# Reading antibody edits against a stress-response A/B barrel protein

The binder, an antibody Fv, covers a surface of the stress-response A/B barrel domain-containing protein where a loop runs beside helices rich in charged side chains. Every structure and binding effect described here is a computational prediction rather than a measurement.

Target: MIKHIVMWRLNDSAYGRSKSENAVKLKNKLLAMKGKVNGLINIEVGFDFSNEKDSCDVVLYSEFEGKQALKEYQLHPDHEEIKRWLSEVRYERRVVDYEI

Starting design: VH: EVQLQQSGAELARPGASVKLSCKASGYYFKDWLLQWVKQRPGQGLEWIGAIDPEFGETRYIQNFKGKATLTADKSSSTAYMQLSSLASEDSAVYYCARLGDQGSRNRDFYWGQGTSVTVSS VL: DIVMTQSPASLSMAIGEKVTIRCITSTDVKDKINWYQQKPGEPPKLLISEKNRRAPGVPSRFSSSGYGTDFVFTIENMLSEDVADYYCLQGSSTPATFGGGTKLEIK

Predicted structure:
């Protein structure tokens, strides 16, 4: 099982939306990936409530059957569209991929 | 070039409905919140509501709930506003707008040319 | 909703004079204030965007200042072409809201 965890910091605004509105839109875009990738087991998106200096704004927690499924997710056209949209929305991205 | 092209002037009777259109070009229509604004003659600007063209989510100021209905068609890059139960106070110019933000190259604000709606008895 | 209090409602100025318009917000909007000019029969035209930045092509006689809840728009050396209505707009939250406007006329 592969865990794919991504954290983002979002710009204060983008696309006529506030940071919190874009966080919701990002969540909707990511959750819409459910059922589109063979071997995507679980997908969860969370919003930070701590607001510390080192906090990010949004987290993706996702689980895949294997590395091939993660690769197919990352190459999916809908995922590429999310990346394109995110390029104006986020200013920082951190990622950890690990196997269990 | 970003453009918002609005439909032509409307003349309607009290109690009727009209549907205004706003055709977008020059940007990814589904990415941007699209907003609608009313301006009665000699008066200030009044926000009506906004639509997320990707997911169809809408938000309205209280005074326009039940009055205005916003929709969008991603395939034609066109947003619509239907005004129902028209009354004399609905006579105004209606703008669609893509309001800018502090995002790098997209700081500019774009307004449609406006659509005049006249409600006459 | 964020209430925008714009003053004065009208202003008569001689050519060459300094124009000052204020906008006060009901809550902290940081630097997310925009200033618009509107001439009769035209849509609003952006003059100053967030962070008090002049829009491309806007003359340097237009400027603004402020952060948080208190904002000032300034025209140095008024010209006859500056006769218009002026609006502040906050874009920090939805709905975007407008000040009541300032009608600027030549004295």
């Amino acid at each position: 099982m592969i865990k794919h965890i991504v954290m983002w910091r979002l710009n204060d605004s983008a696309y006529g939306r506030s940071k919190s509105e874009n966080a919701v839109k990002l969540k909707n875009k990511l959750l819409a990936m459910k059922g589109k990738v063979n071997g995507l087991i679980n997908i969860e998106v969370g919003f930070d409530f701590s607001n510390e200096k080192d906090s990010c704004d949004v987290v993706l927690y996702s689980e895949f059957e294997g590395k091939q499924a993660l690769k197919e997710y990352q190459l999916h056209p809908d995922h590429e569209e999310i990346k394109r949209w995110l390029s104006e929305v986020r200013y920082e991205r951190r990622v950890v991929d690990y196997e269990i | 070039e970003v453009q918002l092209q609005q439909s032509g002037a409307e003349l309607a009777r009290p109690g009727a409905s009209v549907k205004l259109s706003c055709k977008a070009s020059g940007y990814y229509f589904k990415d941007w919140l699209l907003q609608w604004v009313k301006q009665r003659p000699g008066q200030g600007l009044e926000w009506i509501g906004a639509i997320d063209p990707e997911f169809g989510e809408t938000r309205y100021i209280q005074n326009f709930k039940g009055k205005a209905t916003l929709t969008a068609d991603k395939s034609s890059s066109t947003a619509y506003m239907q005004l129902s139960s028209l009354a004399s106070e609905d006579s105004a110019v209606y703008y669609c707008a893509r309001l800018g933000d502090q995002g790098s190259r997209n700081r500019d604000f774009y307004w449609g040319q406006g659509t005049s709606v006249t409600v006459s008895s | 909703d964020i209430v925008m209090t714009q003053s004065p409602a009208s202003l008569s100025m001689a050519i060459g004079e300094k124009v000052t318009i204020r906008c006060i917000t009901s809550t902290d909007v940081k630097d997310k204030i925009n200033w618009y000019q509107q001439k009769p029969g035209e849509p609003p035209k952006l003059l100053i965007s967030e962070k008090n930045r002049r829009a491309p092509g806007v003359p340097s006689r237009f400027s603004s200042s402020g952060y948080g809840t208190d904002f000032v728009f300034t025209i140095e050396n008024m010209l006859s072409e500056d006769v218009a209505d002026y609006y502040c707009l906050q874009g920090s939250s939805t709905p975007a809201t407008f000040g009541g406007g300032t009608k600027l006329e030549i004295k």

Numbering runs sequentially along each chain. Binder residues are marked heavy or light; all others belong to the target. Each variant is compared with the parent, the best design so far.

## Variant 1

Heavy Leu99 grazes Gly16, and heavy Gln102 has no steady contact. With heavy leucine 99 to phenylalanine and glutamine 102 to serine, does the binder hold on as well as before?

Prediction: Yes, and even better. Both edits carry forward, though their essentially unchanged contacts do not explain the gain.

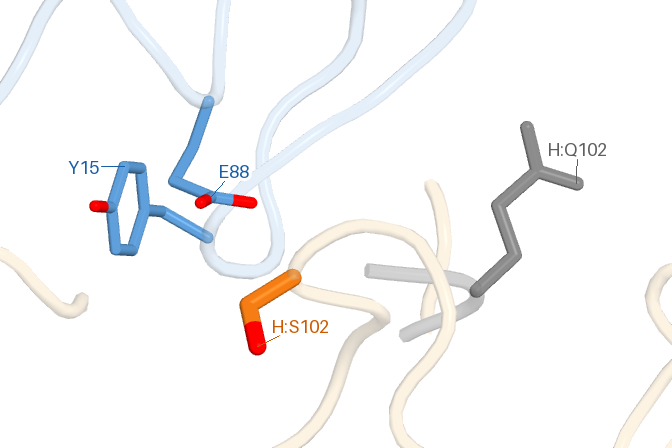
Heavy glutamine 102 to serine near Tyr15 and Glu88, with the old side chain gray, the new one orange and target residues blue. These views use one predicted model apiece and draw its polar contacts as dashes; the text counts only contacts that most of the models share.

## Variant 2

Heavy Lys30 pairs with Glu81, and heavy Glu54 with Lys25 and Lys29. Do heavy lysine 30 to arginine and glutamate 54 to tryptophan compromise recognition?

Prediction: Yes, severely. No reliable pose emerges. Tryptophan cannot replace glutamate's salt bridges, a plausible cause, but arginine may contribute.

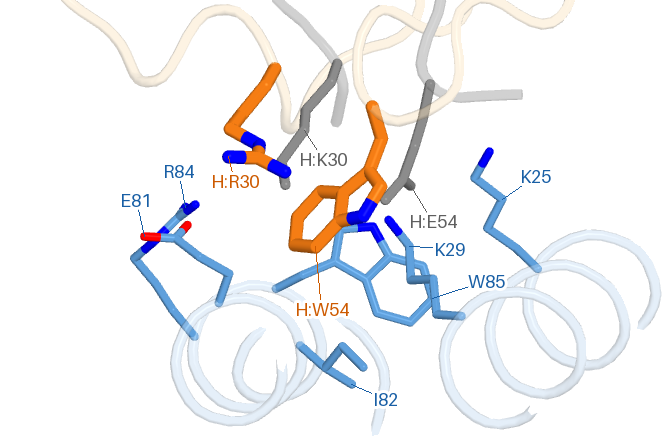
Heavy lysine 30 to arginine and glutamate 54 to tryptophan, with Lys25, Lys29, Glu81 and Trp85.

## Variant 3

Heavy Gly100 makes no steady contact, while light Lys30 forms a salt bridge with Asp12. Do heavy glycine 100 to leucine and light lysine 30 to arginine make a stronger or weaker binder?

Prediction: Weaker. Neither new residue engages the target. Despite contacts gained elsewhere, losing the bridge or glycine's flexibility may be costly.

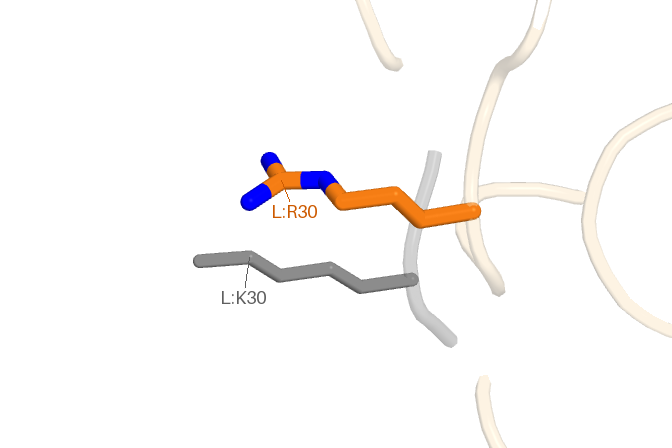
Light lysine 30 to arginine, with no target residue close enough to draw.

## Variant 4

Heavy Phe99 only brushes Gly16. Does heavy phenylalanine 99 to glutamine impair binding?

Prediction: Yes, binding is impaired. Glutamine packs against Gly16, so closer contact is not enough. The ring may instead support the binder's own loop.

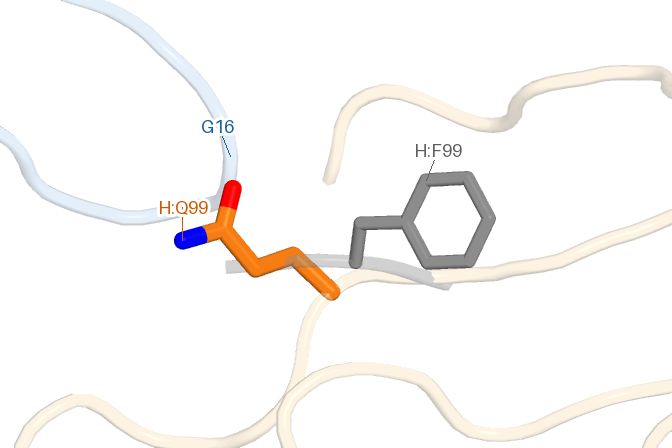
Heavy phenylalanine 99 to glutamine, beside Gly16.

## Variant 5

Heavy Asp101 lightly touches Ala14, Tyr15 and Gly16. Does heavy aspartate 101 to asparagine damage binding?

Prediction: It doesn't; binding is stable, and the parent stays. Asparagine forms a backbone hydrogen bond with Tyr15, and the negative charge appears dispensable.

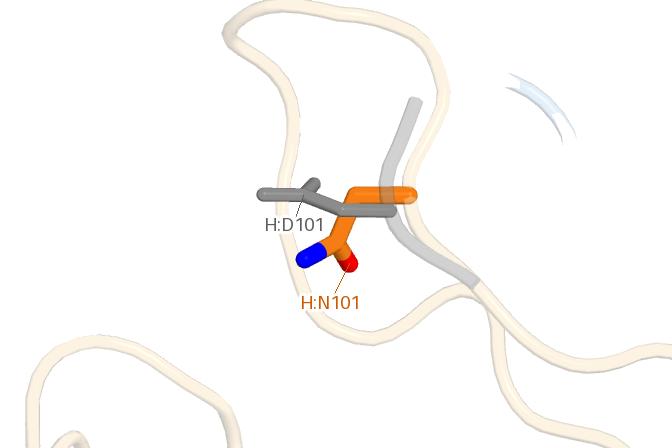
Heavy aspartate 101 to asparagine, with no target residue close enough to draw.

## Variant 6

Light Ser93 skims Ser18 and Glu21. With light serine 93 to glycine, does the binder hold on as well as before?

Prediction: Yes, and even better, so this becomes the parent. Glycine also brushes Gly16 and Arg17, suggesting that removing the side chain lets the two loops settle closer.

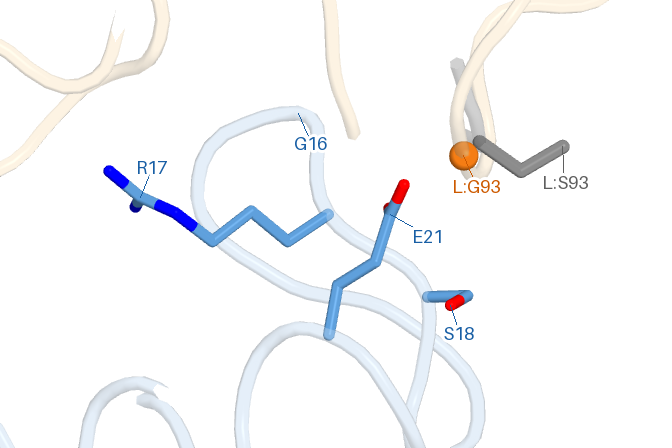
Light serine 93 to glycine, with Gly16, Arg17, Ser18 and Glu21.

## Variant 7

Heavy Gly103 grazes Glu88. Does heavy glycine 103 to asparagine compromise recognition?

Prediction: No, recognition is essentially unaffected. Asparagine packs against Asn11 and hydrogen-bonds to the Ser13 backbone, but these contacts bring no clear gain, and the parent stays.

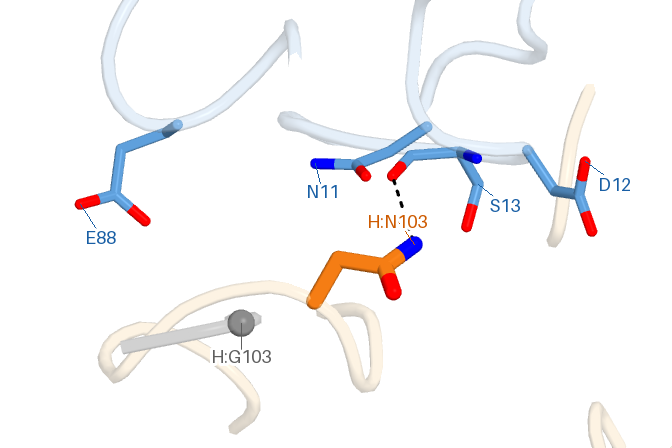
Heavy glycine 103 to asparagine, with Asn11, Asp12, Ser13 and Glu88.

## Variant 8

Heavy Ser104 hydrogen-bonds to Glu88, and light Gly93 lies along Gly16, Arg17, Ser18 and Glu21. Do heavy serine 104 to histidine and light glycine 93 to serine make a stronger or weaker binder?

Prediction: Weaker. Histidine loses the hydrogen bond, and the restored serine brushes only Ser18. Undoing the helpful glycine edit probably accounts for at least part of the decline.

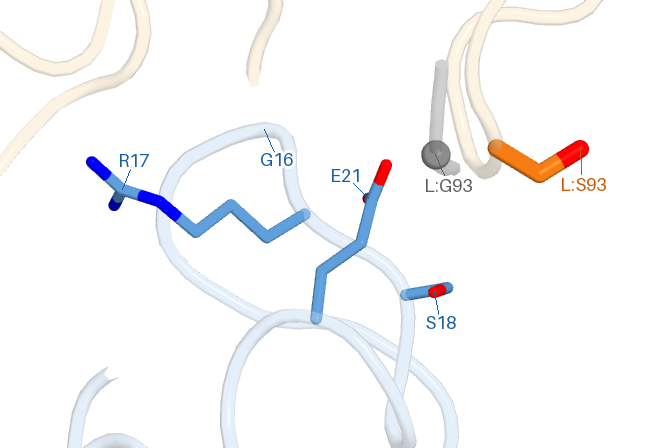
Light glycine 93 to serine, with Gly16, Arg17, Ser18 and Glu21.

## Variant 9

Heavy Asp101 skims Ser13 through Tyr15, heavy Gly103 grazes Glu88, and light Gly93 lies near Gly16 through Ser18 and Glu21. Do heavy aspartate 101 to serine, heavy glycine 103 to asparagine and light glycine 93 to threonine impair binding?

Prediction: Yes, binding is impaired. Heavy Ser101 packs against Ala14, but threonine loses touch with Gly16 and Arg17. A side chain at light 93 is again suspect, though not isolated.

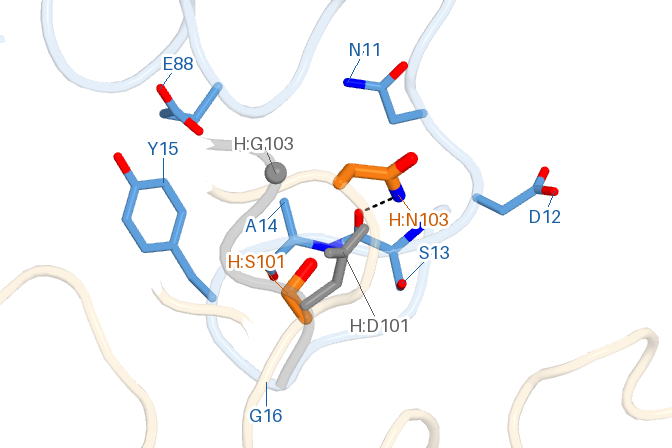
Heavy aspartate 101 to serine and glycine 103 to asparagine, with Asn11 through Gly16 and Glu88.

## Variant 10

The parent's heavy Asp101 sits loosely against Ser13, Ala14 and Tyr15. Does heavy aspartate 101 to serine alone damage binding?

Prediction: It doesn't; binding is stable, and the parent stays. Serine keeps the same light contacts. Both heavy edits of variant 9 are thus neutral singly, which points further toward its threonine.

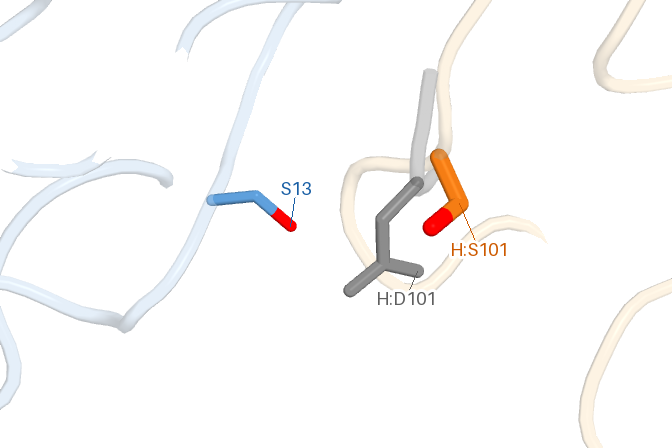
Heavy aspartate 101 to serine, beside Ser13.

## Variant 11

Heavy Phe99 brushes Gly16, and light Lys30 pairs with Asp12. With heavy phenylalanine 99 to tryptophan and light lysine 30 to arginine, does the binder hold on as well as before?

Prediction: No, it holds on less well. Arginine keeps the bridge and tryptophan still brushes Gly16, but light Thr94 stops packing against Glu21. The larger ring may shift the fit, though either edit could be responsible.

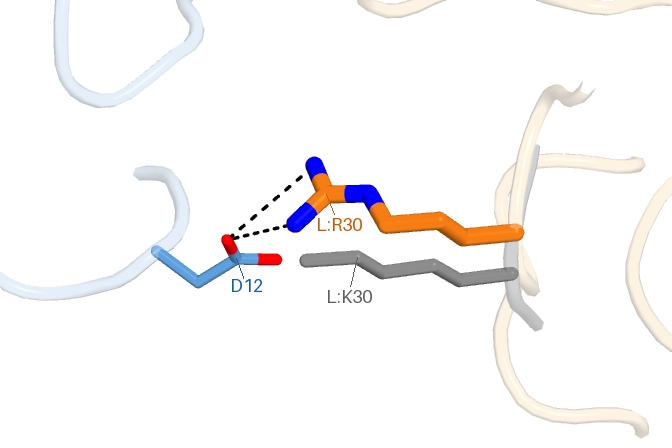
Light lysine 30 to arginine, beside Asp12.

## Variant 12

Light Lys30 bridges to Asp12, while light Thr94 packs against Glu21 and hydrogen-bonds to it. Do light lysine 30 to tyrosine and threonine 94 to asparagine compromise recognition?

Prediction: Yes, badly. Neither replacement keeps a steady contact. The light chain probably suffers from losing its hold on these acidic residues, though each edit's share is unknown.

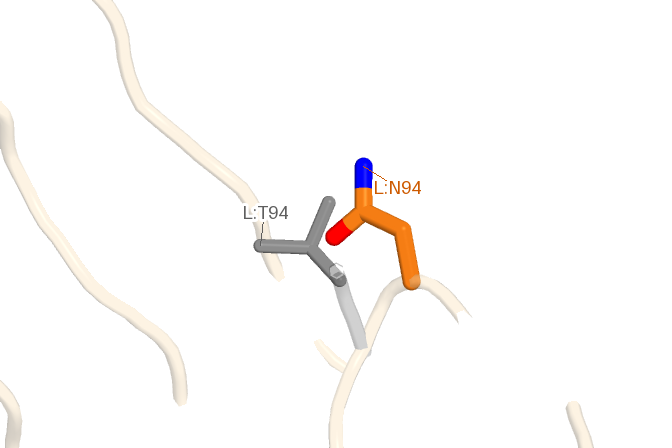
Light threonine 94 to asparagine, with no target residue close enough to draw.

## Variant 13

Heavy Tyr28 rests on Arg84, and heavy Ser104 hydrogen-bonds to Glu88. Do heavy tyrosine 28 to arginine and serine 104 to arginine make a stronger or weaker binder?

Prediction: Neither, about on par with the parent, which stays. Heavy Arg28 pairs with Glu81 and heavy Arg104 with Glu88. Repulsion between heavy Arg28 and Arg84 may offset these new salt bridges.

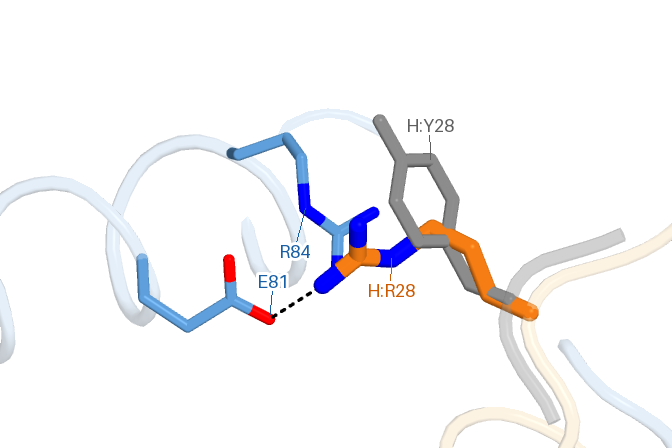
Heavy tyrosine 28 to arginine, with Glu81 and Arg84.

## Variant 14

Heavy Ser104 offers a hydrogen bond to Glu88. Does heavy serine 104 to glutamine impair binding?

Prediction: No; binding is left intact, and the parent stays. Glutamine merely grazes Glu88, so that bond seems to matter little.

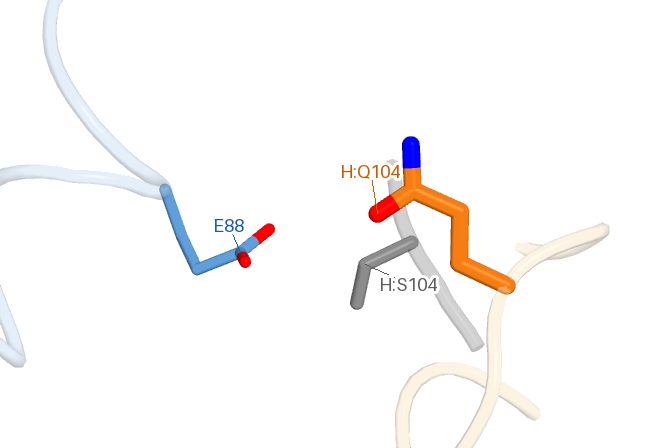
Heavy serine 104 to glutamine, beside Glu88.

## Variant 15

Heavy Asp101 skims Ser13 through Tyr15, heavy Gly103 grazes Glu88, and light Ser92 shares a backbone hydrogen bond with Ser18. Do heavy aspartate 101 to arginine, heavy glycine 103 to serine and light serine 92 to glycine damage binding?

Prediction: They do; binding suffers. Arginine adds no contact, heavy Ser103 has no steady partner, and light Gly92 loses the backbone bond. Glycine may loosen its loop, but no single edit can be blamed.

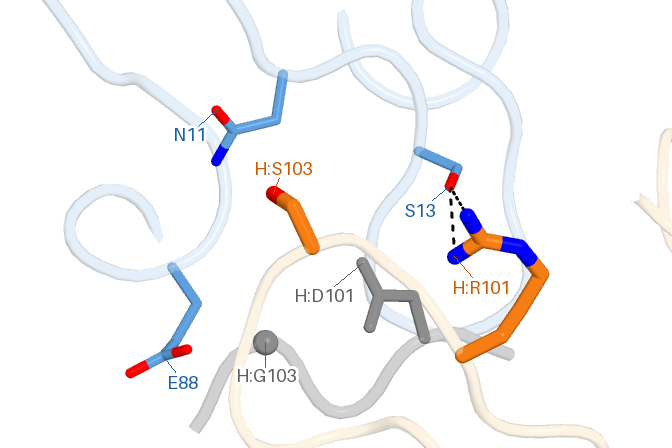
Heavy aspartate 101 to arginine and glycine 103 to serine, with Asn11, Ser13 and Glu88.

## Variant 16

Heavy Asp101 and Gly103 lightly touch Ser13 through Tyr15 and Glu88, respectively, while light Lys32 grazes Asp12 and Ser13. With heavy aspartate 101 to serine, heavy glycine 103 to asparagine and light lysine 32 to leucine, does the binder hold on as well as before?

Prediction: Yes, and even better; all three edits carry forward. Leucine packs against Asp12. Heavy Ser101 hydrogen-bonds to Glu88 and the Tyr15 backbone, and heavy Ser102 to Ser13, while heavy Asn103 has no steady contact. Since the heavy edits are neutral singly, leucine may help the loops reseat, but it is never tested alone.

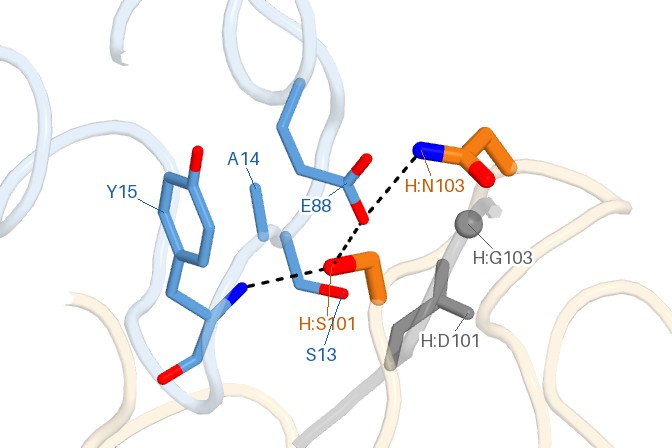
Heavy aspartate 101 to serine and glycine 103 to asparagine, with Ser13, Ala14, Tyr15 and Glu88.

## Variant 17

Heavy Tyr28 now grazes Arg84, heavy Glu54 pairs with Lys25 and Lys29, and light Lys51 pairs with Asp12. Do heavy tyrosine 28 to tryptophan, heavy glutamate 54 to tryptophan and light lysine 51 to histidine compromise recognition?

Prediction: Yes, severely. Heavy Trp28 packs against Arg84, and heavy Trp54 against Lys29, Glu81, Ile82 and Trp85, while histidine has no steady contact. The added packing apparently cannot replace the salt bridges lost on both chains.

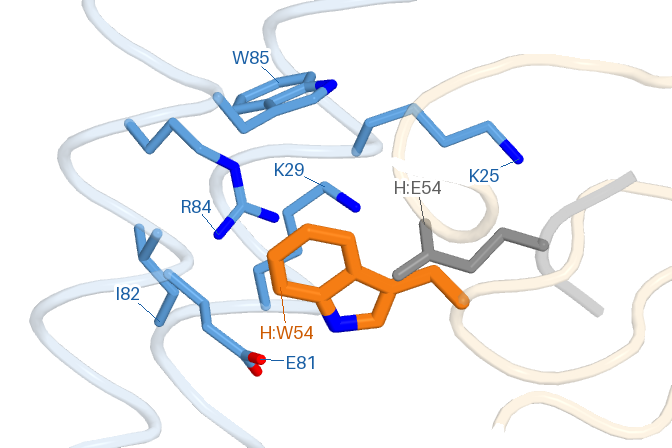
Heavy glutamate 54 to tryptophan, with Lys25, Lys29, Glu81, Ile82 and Trp85.

## Variant 18

Heavy Phe99 brushes Gly16, heavy Ser102 hydrogen-bonds to Ser13, and light Ser92 bonds to the Ser18 backbone. Do heavy phenylalanine 99 to leucine, heavy serine 102 to glutamine and light serine 92 to glycine make a stronger or weaker binder?

Prediction: Much weaker. Leucine still brushes Gly16, and glycine keeps the Ser18 bond. Glutamine packs against Asn11 and Ser13 without serine's hydrogen bonds, and heavy Ser101 loses its bond to Tyr15. Reversing variant 1 likely disturbs this network, though glycine may contribute.

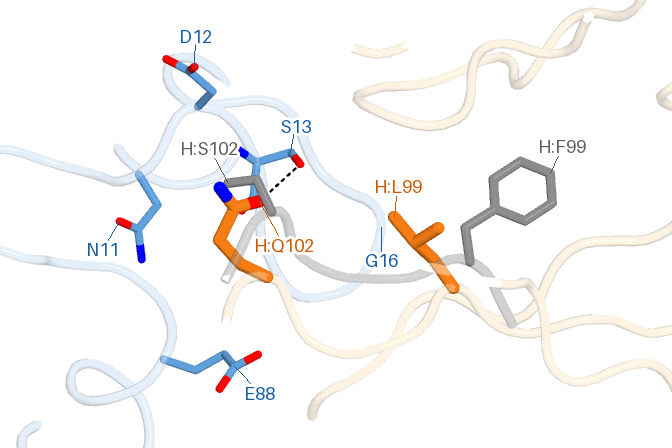
Heavy phenylalanine 99 to leucine and serine 102 to glutamine, with Asn11, Ser13, Gly16 and Glu88.

## The final design

Variant 16 is the best overall, predicted to bind far better than the starting design. It carries heavy Phe99, Ser101, Ser102 and Asn103, with light Leu32 and Gly93.

Final design: VH: EVQLQQSGAELARPGASVKLSCKASGYYFKDWLLQWVKQRPGQGLEWIGAIDPEFGETRYIQNFKGKATLTADKSSSTAYMQLSSLASEDSAVYYCARFGSSNSRNRDFYWGQGTSVTVSS VL: DIVMTQSPASLSMAIGEKVTIRCITSTDVKDLINWYQQKPGEPPKLLISEKNRRAPGVPSRFSSSGYGTDFVFTIENMLSEDVADYYCLQGSGTPATFGGGTKLEIK

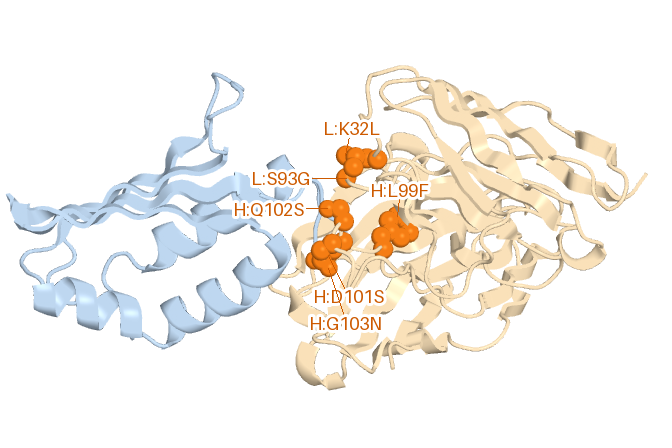
The final complex, with the target pale blue, the binder pale orange and side chains that differ from the start as orange spheres.

## What this target wants

The predictions favor complementary charges around the site. Acidic heavy Asp31, Asp52 and Glu54 meet Arg84, Arg17, Lys25 and Lys29. Heavy Lys30 meets Glu81, and light Lys30 and Lys51 meet Asp12. Heavy Trp32 and Leu33 pack against Tyr15 through Arg17, although these two, like heavy Asp31 and Asp52, are never varied.

Along the target's loop and the adjoining helices, the models favor small residues and hydrogen bonds: glycine at light 93, serines at heavy 101 and 102 and light 92, and threonine at light 94. Phenylalanine is preferred at heavy 99, and leucine at light 32 belongs to the best combination. Heavy 101, 103 and 104 each tolerate some polar replacement.

The predictions argue against a side chain at light 93, glutamine at heavy 99, and combinations that put tryptophan at heavy 54 or replace light Lys30. Extra contacts alone do not reliably improve predicted binding, especially when they displace a salt bridge.